Target, an HTH crp-type domain-containing protein from Cyanophyceae: MIYLETTTSRVYKRREMLPRRDSFIWKIESGVVRSLTWTEDGQVICSGLWANGDVIGSELTNLRPYEMECLTDVQLTDVPRSQWGDYVDEIIRHSQTKEFLLKISHCRAKDDALRQLLGWLTYRFGEDDRHGRLIGLQLTHQELADLIGSTRVTVTRIINDLEKVGFISRKGRKLLFLAESADQWHYEI

Starting minibinder: MSAEERLKEALREYLEKGNLASARKVADVVKEYGISEEEFAEAFWRVFREFDPGAPEQLRYYFDDAYTYLKDFEVGLDLERVEEILEREYR

Here is the predicted structure of the unmutated complex.
Amino acid sequence: MIYLETTTSRVYKRREMLPRRDSFIWKIESGVVRSLTWTEDGQVICSGLWANGDVIGSELTNLRPYEMECLTDVQLTDVPRSQWGDYVDEIIRHSQTKEFLLKISHCRAKDDALRQLLGWLTYRFGEDDRHGRLIGLQLTHQELADLIGSTRVTVTRIINDLEKVGFISRKGRKLLFLAESADQWHYEI
Amino acid sequence: MSAEERLKEALREYLEKGNLASARKVADVVKEYGISEEEFAEAFWRVFREFDPGAPEQLRYYFDDAYTYLKDFEVGLDLERVEEILEREYR
């Protein structure tokens, strides 16, 4: 008997770029991927963060260029076009996530944009901690900047200000929302 | 060009660009020249101060980003030791 179990399953390592696949999208089984494009002058734009239960792939966008970078080790399941009808909810959620990120990237005040992004990250990736809620995904300040259309310098200054006033703190290399602040960051998609 | 000068040049590009590709160039220099933790910390602090982000206390955030990229490249540095040096001697 021929062993077929892995023909639809794929594993990629942290910092790998996912290959472009025609006629397929992927369901993420574990790990985190970010999707990227850039302007002709080289400004990086992060169009999404995608994790367990999400669908991703070059078939879901007309952006060129378009890249998908693994932020962790990632396991994916191939979803051929004939099966896309079974993933309508995931495809709709993909669109809704892009819409949210588009909205916050157009905030004039980047401190408001970052606060909204941090709230969403806490909702999507938050873990209980005795002092608040820990964002379980480690993103660089440059990666945060790419998500909100800002600069690393600006993001770092805003993060520092939020820490000074006690809304967040650092736990290892991750951001912790302190208990008093957590109710203010609750976000519904 | 000395090892120190090559490291600082790579760090300047990294602080300007802040991305994985520029961090890889830093990693390559560290591996090529066998940069010590003390040498890395001093170079990182000096280049950070040249970059002038407006507040010396932001050093830890800039090192956190660098740590996050460099840990993936097997650079031969004890990055926790580098952090200890930065916190104790350079703030």

All structures and binding effects were computed, not measured.

## Trial 1

L15T/K17R/Y62R/E83I was strongly disfavored by the calculation relative to the starting design, which remained the template (the running best). The variant could not be placed reliably. Binder Tyr62, on helix 4, had rested against target Arg152 and Thr156, so an arginine there may have been repelled. Binder Glu83's salt bridges to target Arg170 and Arg173 were also forfeited.

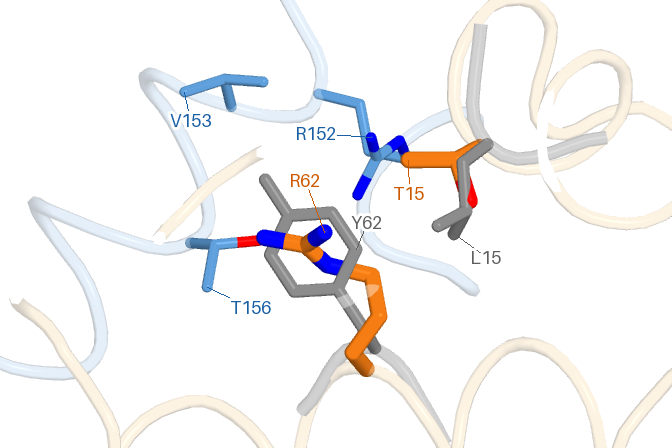
Y62R and L15T near target Arg152, Val153 and Thr156, with old side chains gray, new ones orange and target residues blue. The close-ups each come from a single predicted structure, whose polar contacts are dashed; only those that persist from model to model count as bonds in the text.

## Trial 2

Y61F/Y62F/D64S was expected to hurt binding badly. Both helix 4 rings still touched the target, but binder Phe61 lacked the hydroxyl that had hydrogen-bonded to target Glu163. Binder Ser64 gave up the aspartate's salt bridges to target Arg170 and Arg173. Ring packing alone apparently could not replace these polar links.

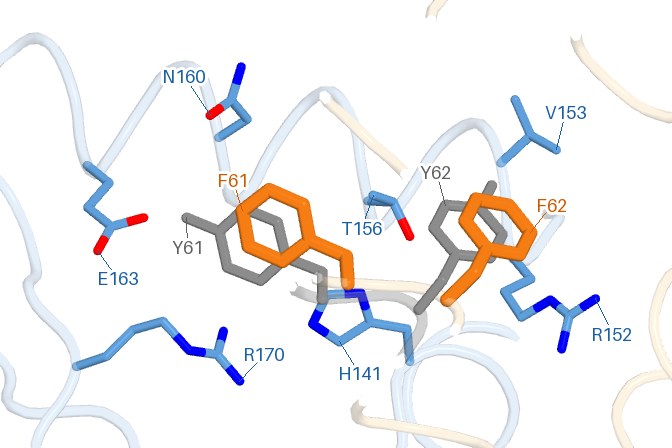
Y61F and Y62F with target His141, Arg152, Thr156 and Glu163.

## Trial 3

D52L/Y67M/K71E was predicted to be helpful and became the template. On helix 4, binder Lys71 had sat near the like-charged target Arg14, whereas Glu71 formed a salt bridge with target Arg173. Binder Met67 preserved packing against Arg173, and loop residue Leu52 made no lasting contact. The charge reversal plausibly contributed, although it was not tested alone and Arg173 lost its bridges to binder Asp64, Glu80 and Glu83.

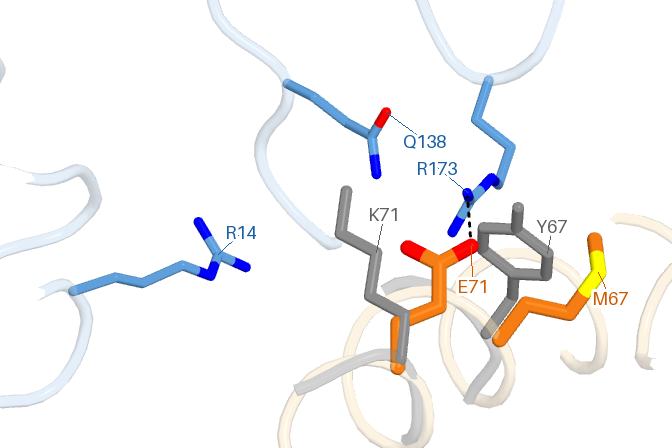
K71E and Y67M beside target Arg14, Gln138 and Arg173.

## Trial 4

The calculation heavily disfavored E57R/Q58E/T68E, all on helix 4. Binder Arg57 turned a salt bridge with target Lys164 into a meeting of like charges. Binder Glu68 paired with target Arg14 and Arg173 but lost the threonine's hydrogen bond to target Gln138, while binder Tyr61 lost one to target Asn160. The new salt bridges evidently did not compensate.

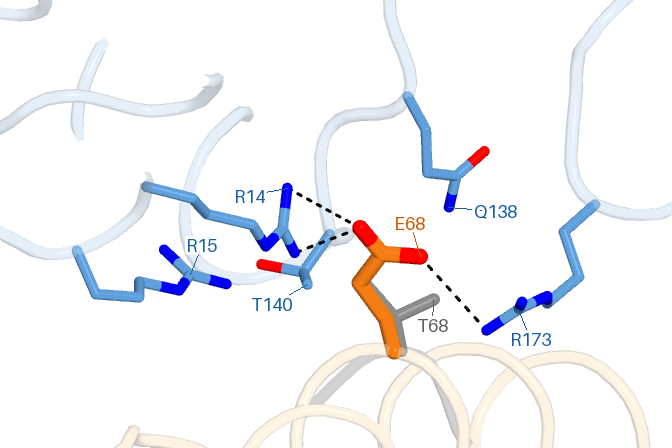
T68E among target Arg14, Gln138, Thr140 and Arg173.

## Trial 5

L20F/Y61N/D65G was predicted to be very harmful, and no dependable pose emerged. Binder Tyr61 had covered target His141, Thr156, Ile159 and Asn160, a surface probably too broad for asparagine. Glycine removed binder Asp65's hydrogen bond to the target His141 backbone and may have loosened helix 4.

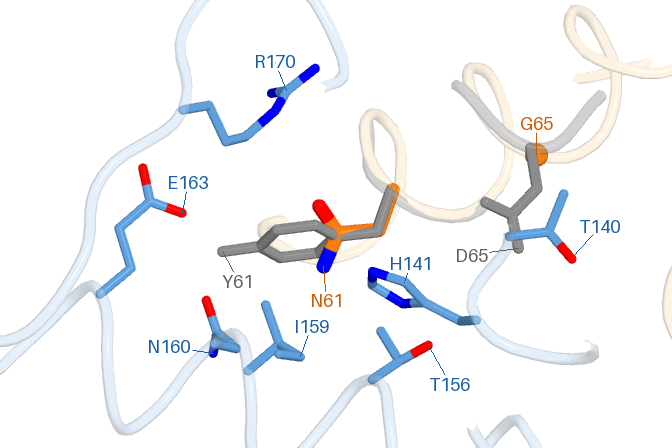
Y61N and D65G laid onto the template's pose, near target Thr140, His141, Thr156 and Asn160.

## Trial 6

L15A/R60A/D65Y was expected to hurt greatly. Its placement was uncertain, leaving only the old contacts to interpret. Alanine could not sustain binder Arg60's salt bridge to target Glu163, and tyrosine was perhaps too bulky for binder Asp65's place against target Thr140 and His141.

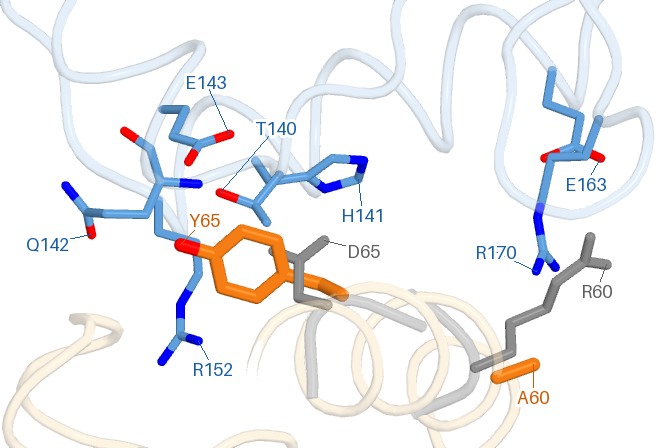
D65Y and R60A overlaid on the template's pose, with target Thr140, His141, Glu163 and Arg170.

## Trial 7

L15F/Y61F/Y62Q was sharply disfavored by the calculation. Binder Phe15, on helix 1, kept the backbone hydrogen bond to target Arg152, and binder Gln62 traded aromatic packing for hydrogen bonds to target Arg152 and Thr156. Binder Phe61 lost the bonds to target Asn160 and Glu163. This echoed trial 2 and suggested that the hydroxyl mattered, though both trials also replaced Tyr62.

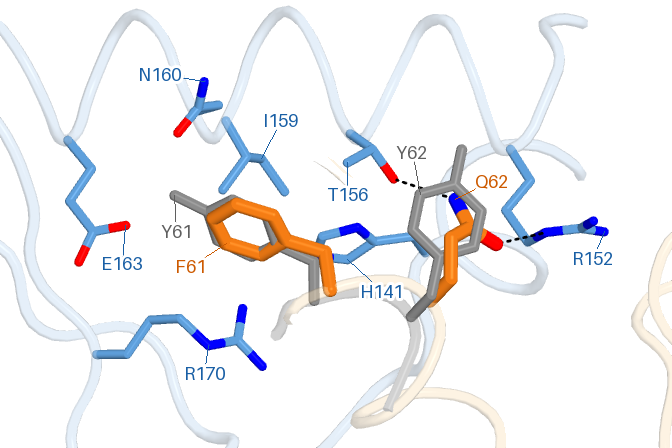
Y61F and Y62Q facing target Arg152, Thr156, Asn160 and Glu163.

## Trial 8

R60H/Y61R/D65N/E71L was predicted to do serious harm, with no trustworthy binding geometry. The swaps removed the binder's Tyr61 ring and the charges that had paired binder Arg60 with target Glu163 and binder Glu71 with target Arg173. Helix 4 also became more positive, probably a poor match for this arginine-rich surface.

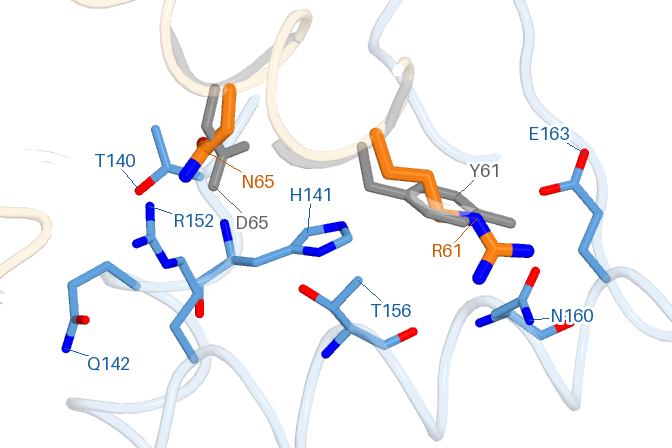
Y61R and D65N superimposed on the template's pose, near target His141, Arg152, Thr156 and Glu163.

## Trial 9

For L15M/D65E/Y69F, the expected damage to binding was large. The longer binder Glu65 reached target Arg152 for a salt bridge and still bonded to the His141 backbone. However, binder Phe69, on helix 4, lost the tyrosine's hydrogen bond to target Thr140, and binder Thr68 stopped packing there. A looser fit around Thr140 may have outweighed the gain.

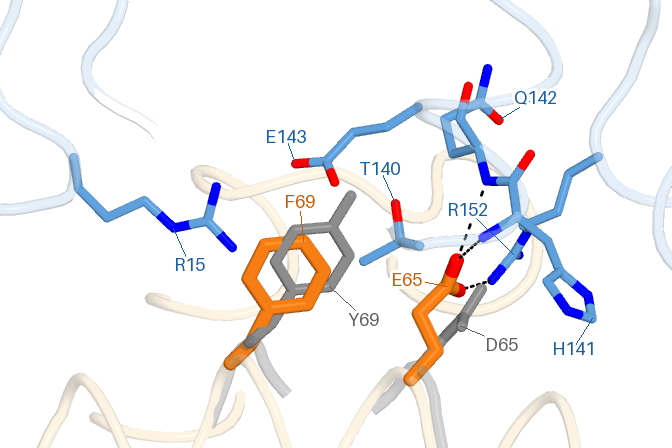
D65E and Y69F around target Arg15, Thr140, His141 and Arg152.

## Trial 10

L20I/Q58K/R60F was strongly disfavored by the calculation. Binder Ile20, on helix 2, still contacted target Arg15, and binder Lys58 lay against target Thr156 and Asn160. Binder Phe60 only grazed target Arg170 and could not pair with Glu163. That missing salt bridge was a likely cost, even with the repulsion from Arg170 gone.

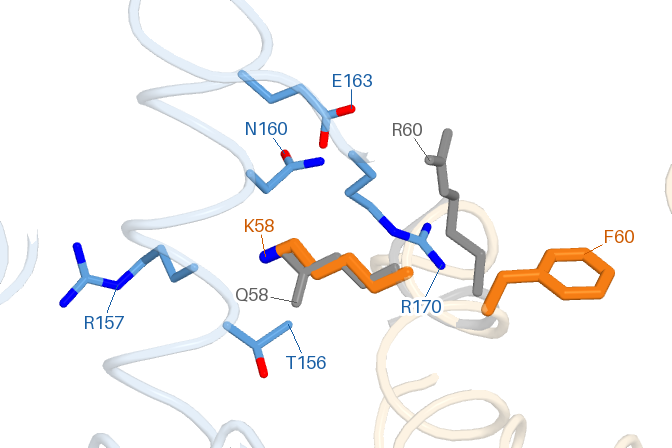
Q58K and R60F near target Thr156, Asn160, Glu163 and Arg170.

## Trial 11

E16R/R60F/Y69F was expected to hurt substantially. Binder position 16, on helix 1, merely brushed target Arg152 before and after. The phenylalanines again removed the salt bridge to target Glu163 and the hydrogen bond to target Thr140. Their separate costs remained unknown.

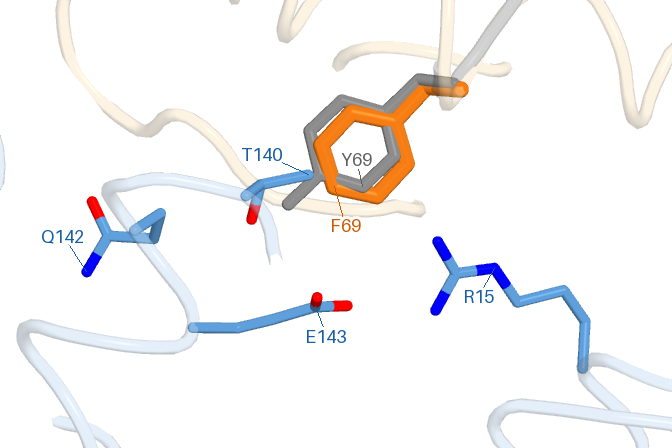
Y69F beside target Arg15 and Thr140.

## Trial 12

L15N/R60W/T68D/Y69Q was predicted to be highly harmful, and the pose was unresolved. Binder Thr68 had hydrogen-bonded to target Gln138 and Arg173, while binder Tyr69 had lain against target Arg15 and Thr140. Replacing both may have undone their fit to these loops, and binder Trp60 offered no charge for target Glu163.

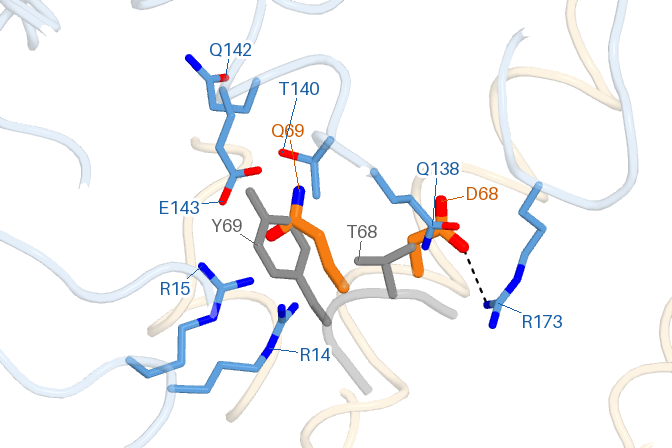
T68D and Y69Q with target Arg15, Gln138, Thr140 and Arg173.

## Trial 13

The calculation weighed heavily against Y14P/Y61L/Y69R/E71D, which yielded no reliable complex. Proline may have distorted helix 1, where binder Tyr14's backbone had bonded to target Arg152. Binder Leu61 lacked both ring and hydroxyl, and binder Arg69 would have brought positive charge toward target Arg15.

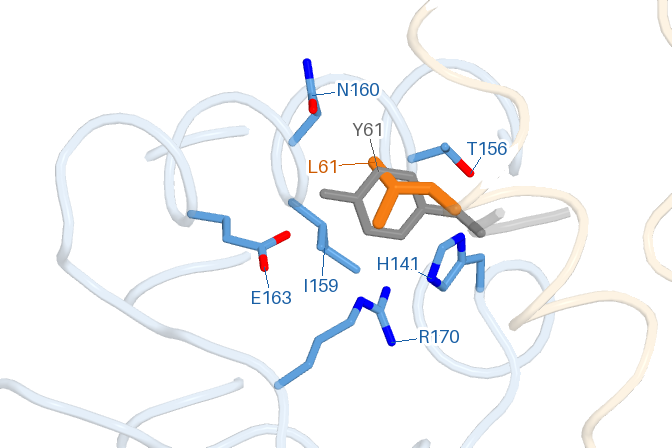
Y61L near target His141, Thr156, Ile159 and Glu163.

## Trial 14

Y69E/E71Y/L79F was expected to hurt severely. Binder Glu69 formed a salt bridge with target Arg15, but left Thr140 and approached the like-charged target Glu143. Binder Tyr71 lost the glutamate's bridge to target Arg173, and Phe79, on helix 5, stayed off the interface. An acid seemed a poor substitute for the tyrosine between these opposite target charges.

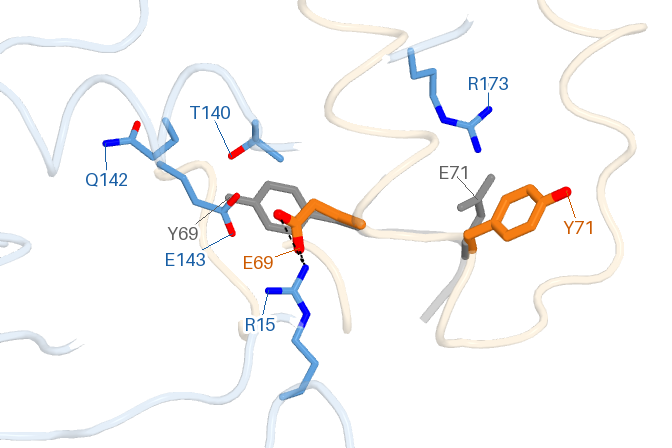
Y69E and E71Y near target Arg15, Thr140, Glu143 and Arg173.

## Trial 15

L20F/Q58L/A66T/E83D was favored by the calculation and became the template. Binder Phe20 maintained packing against target Arg15, while binder Leu58 extended the glutamine's contact with target Thr156 to Asn160. Glutamate and lysine had done likewise in disfavored variants, so any benefit may have come from leucine's nonpolar surface. Binder Thr66 and Asp83 had no persistent target contacts.

Elsewhere, binder Leu52 settled against target Val153 and binder Asp65 gained a salt bridge with target Arg152, while helix 1 lost its backbone bonds to that arginine. No single swap could be credited.

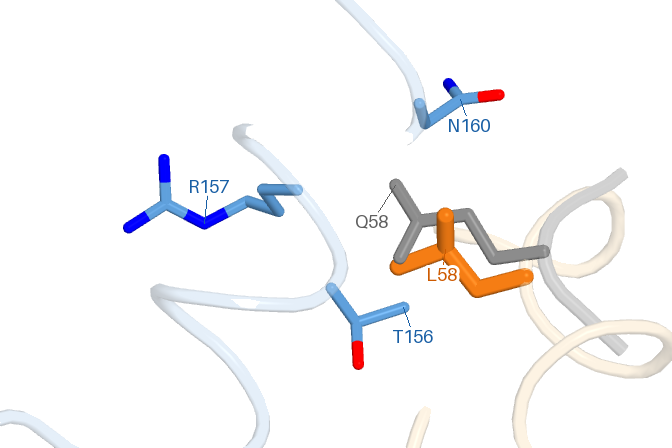
Q58L with target Thr156, Arg157 and Asn160.

## Final design and target preferences

The best design by prediction combined the swaps of trials 3 and 15 and had a confidently modelled interface: MSAEERLKEALREYLEKGNFASARKVADVVKEYGISEEEFAEAFWRVFREFLPGAPELLRYYFDDTMTYLEDFEVGLDLERVDEILEREYR

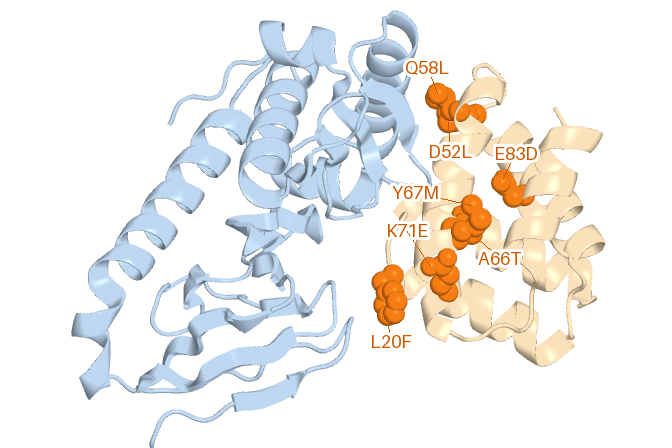
The final complex, with the target pale blue, the binder pale orange and side chains changed from the start as orange spheres.

The predictions favored an interface carried by binder helix 4, although grouped swaps left individual preferences inferred. They favored tyrosine at 61, packing across target His141, Thr156 and Ile159 and bonding to Asn160 and Glu163. Tyrosine also suited 62, against target Arg152 and Thr156, and 69, against target Arg15 and Thr140.

Binder acids at 64, 65, 71 and 72 matched target Arg170, Arg152, Arg173 and the Arg14/Arg15 pair, respectively. Binder Arg60 supplied a positive partner for target Glu163, and Thr68 a small hydrogen-bonding side chain for target Gln138. Nonpolar residues at binder positions 20, 52, 58 and 67 completed the packing.

The predictions argued against removing the hydroxyls of binder Tyr61 and Tyr69, replacing Arg60 or Asp65, or aiming positive charge at the target's basic residues. New salt bridges did not rescue variants that gave up existing hydrogen bonds and packing at binder positions 68 and 69.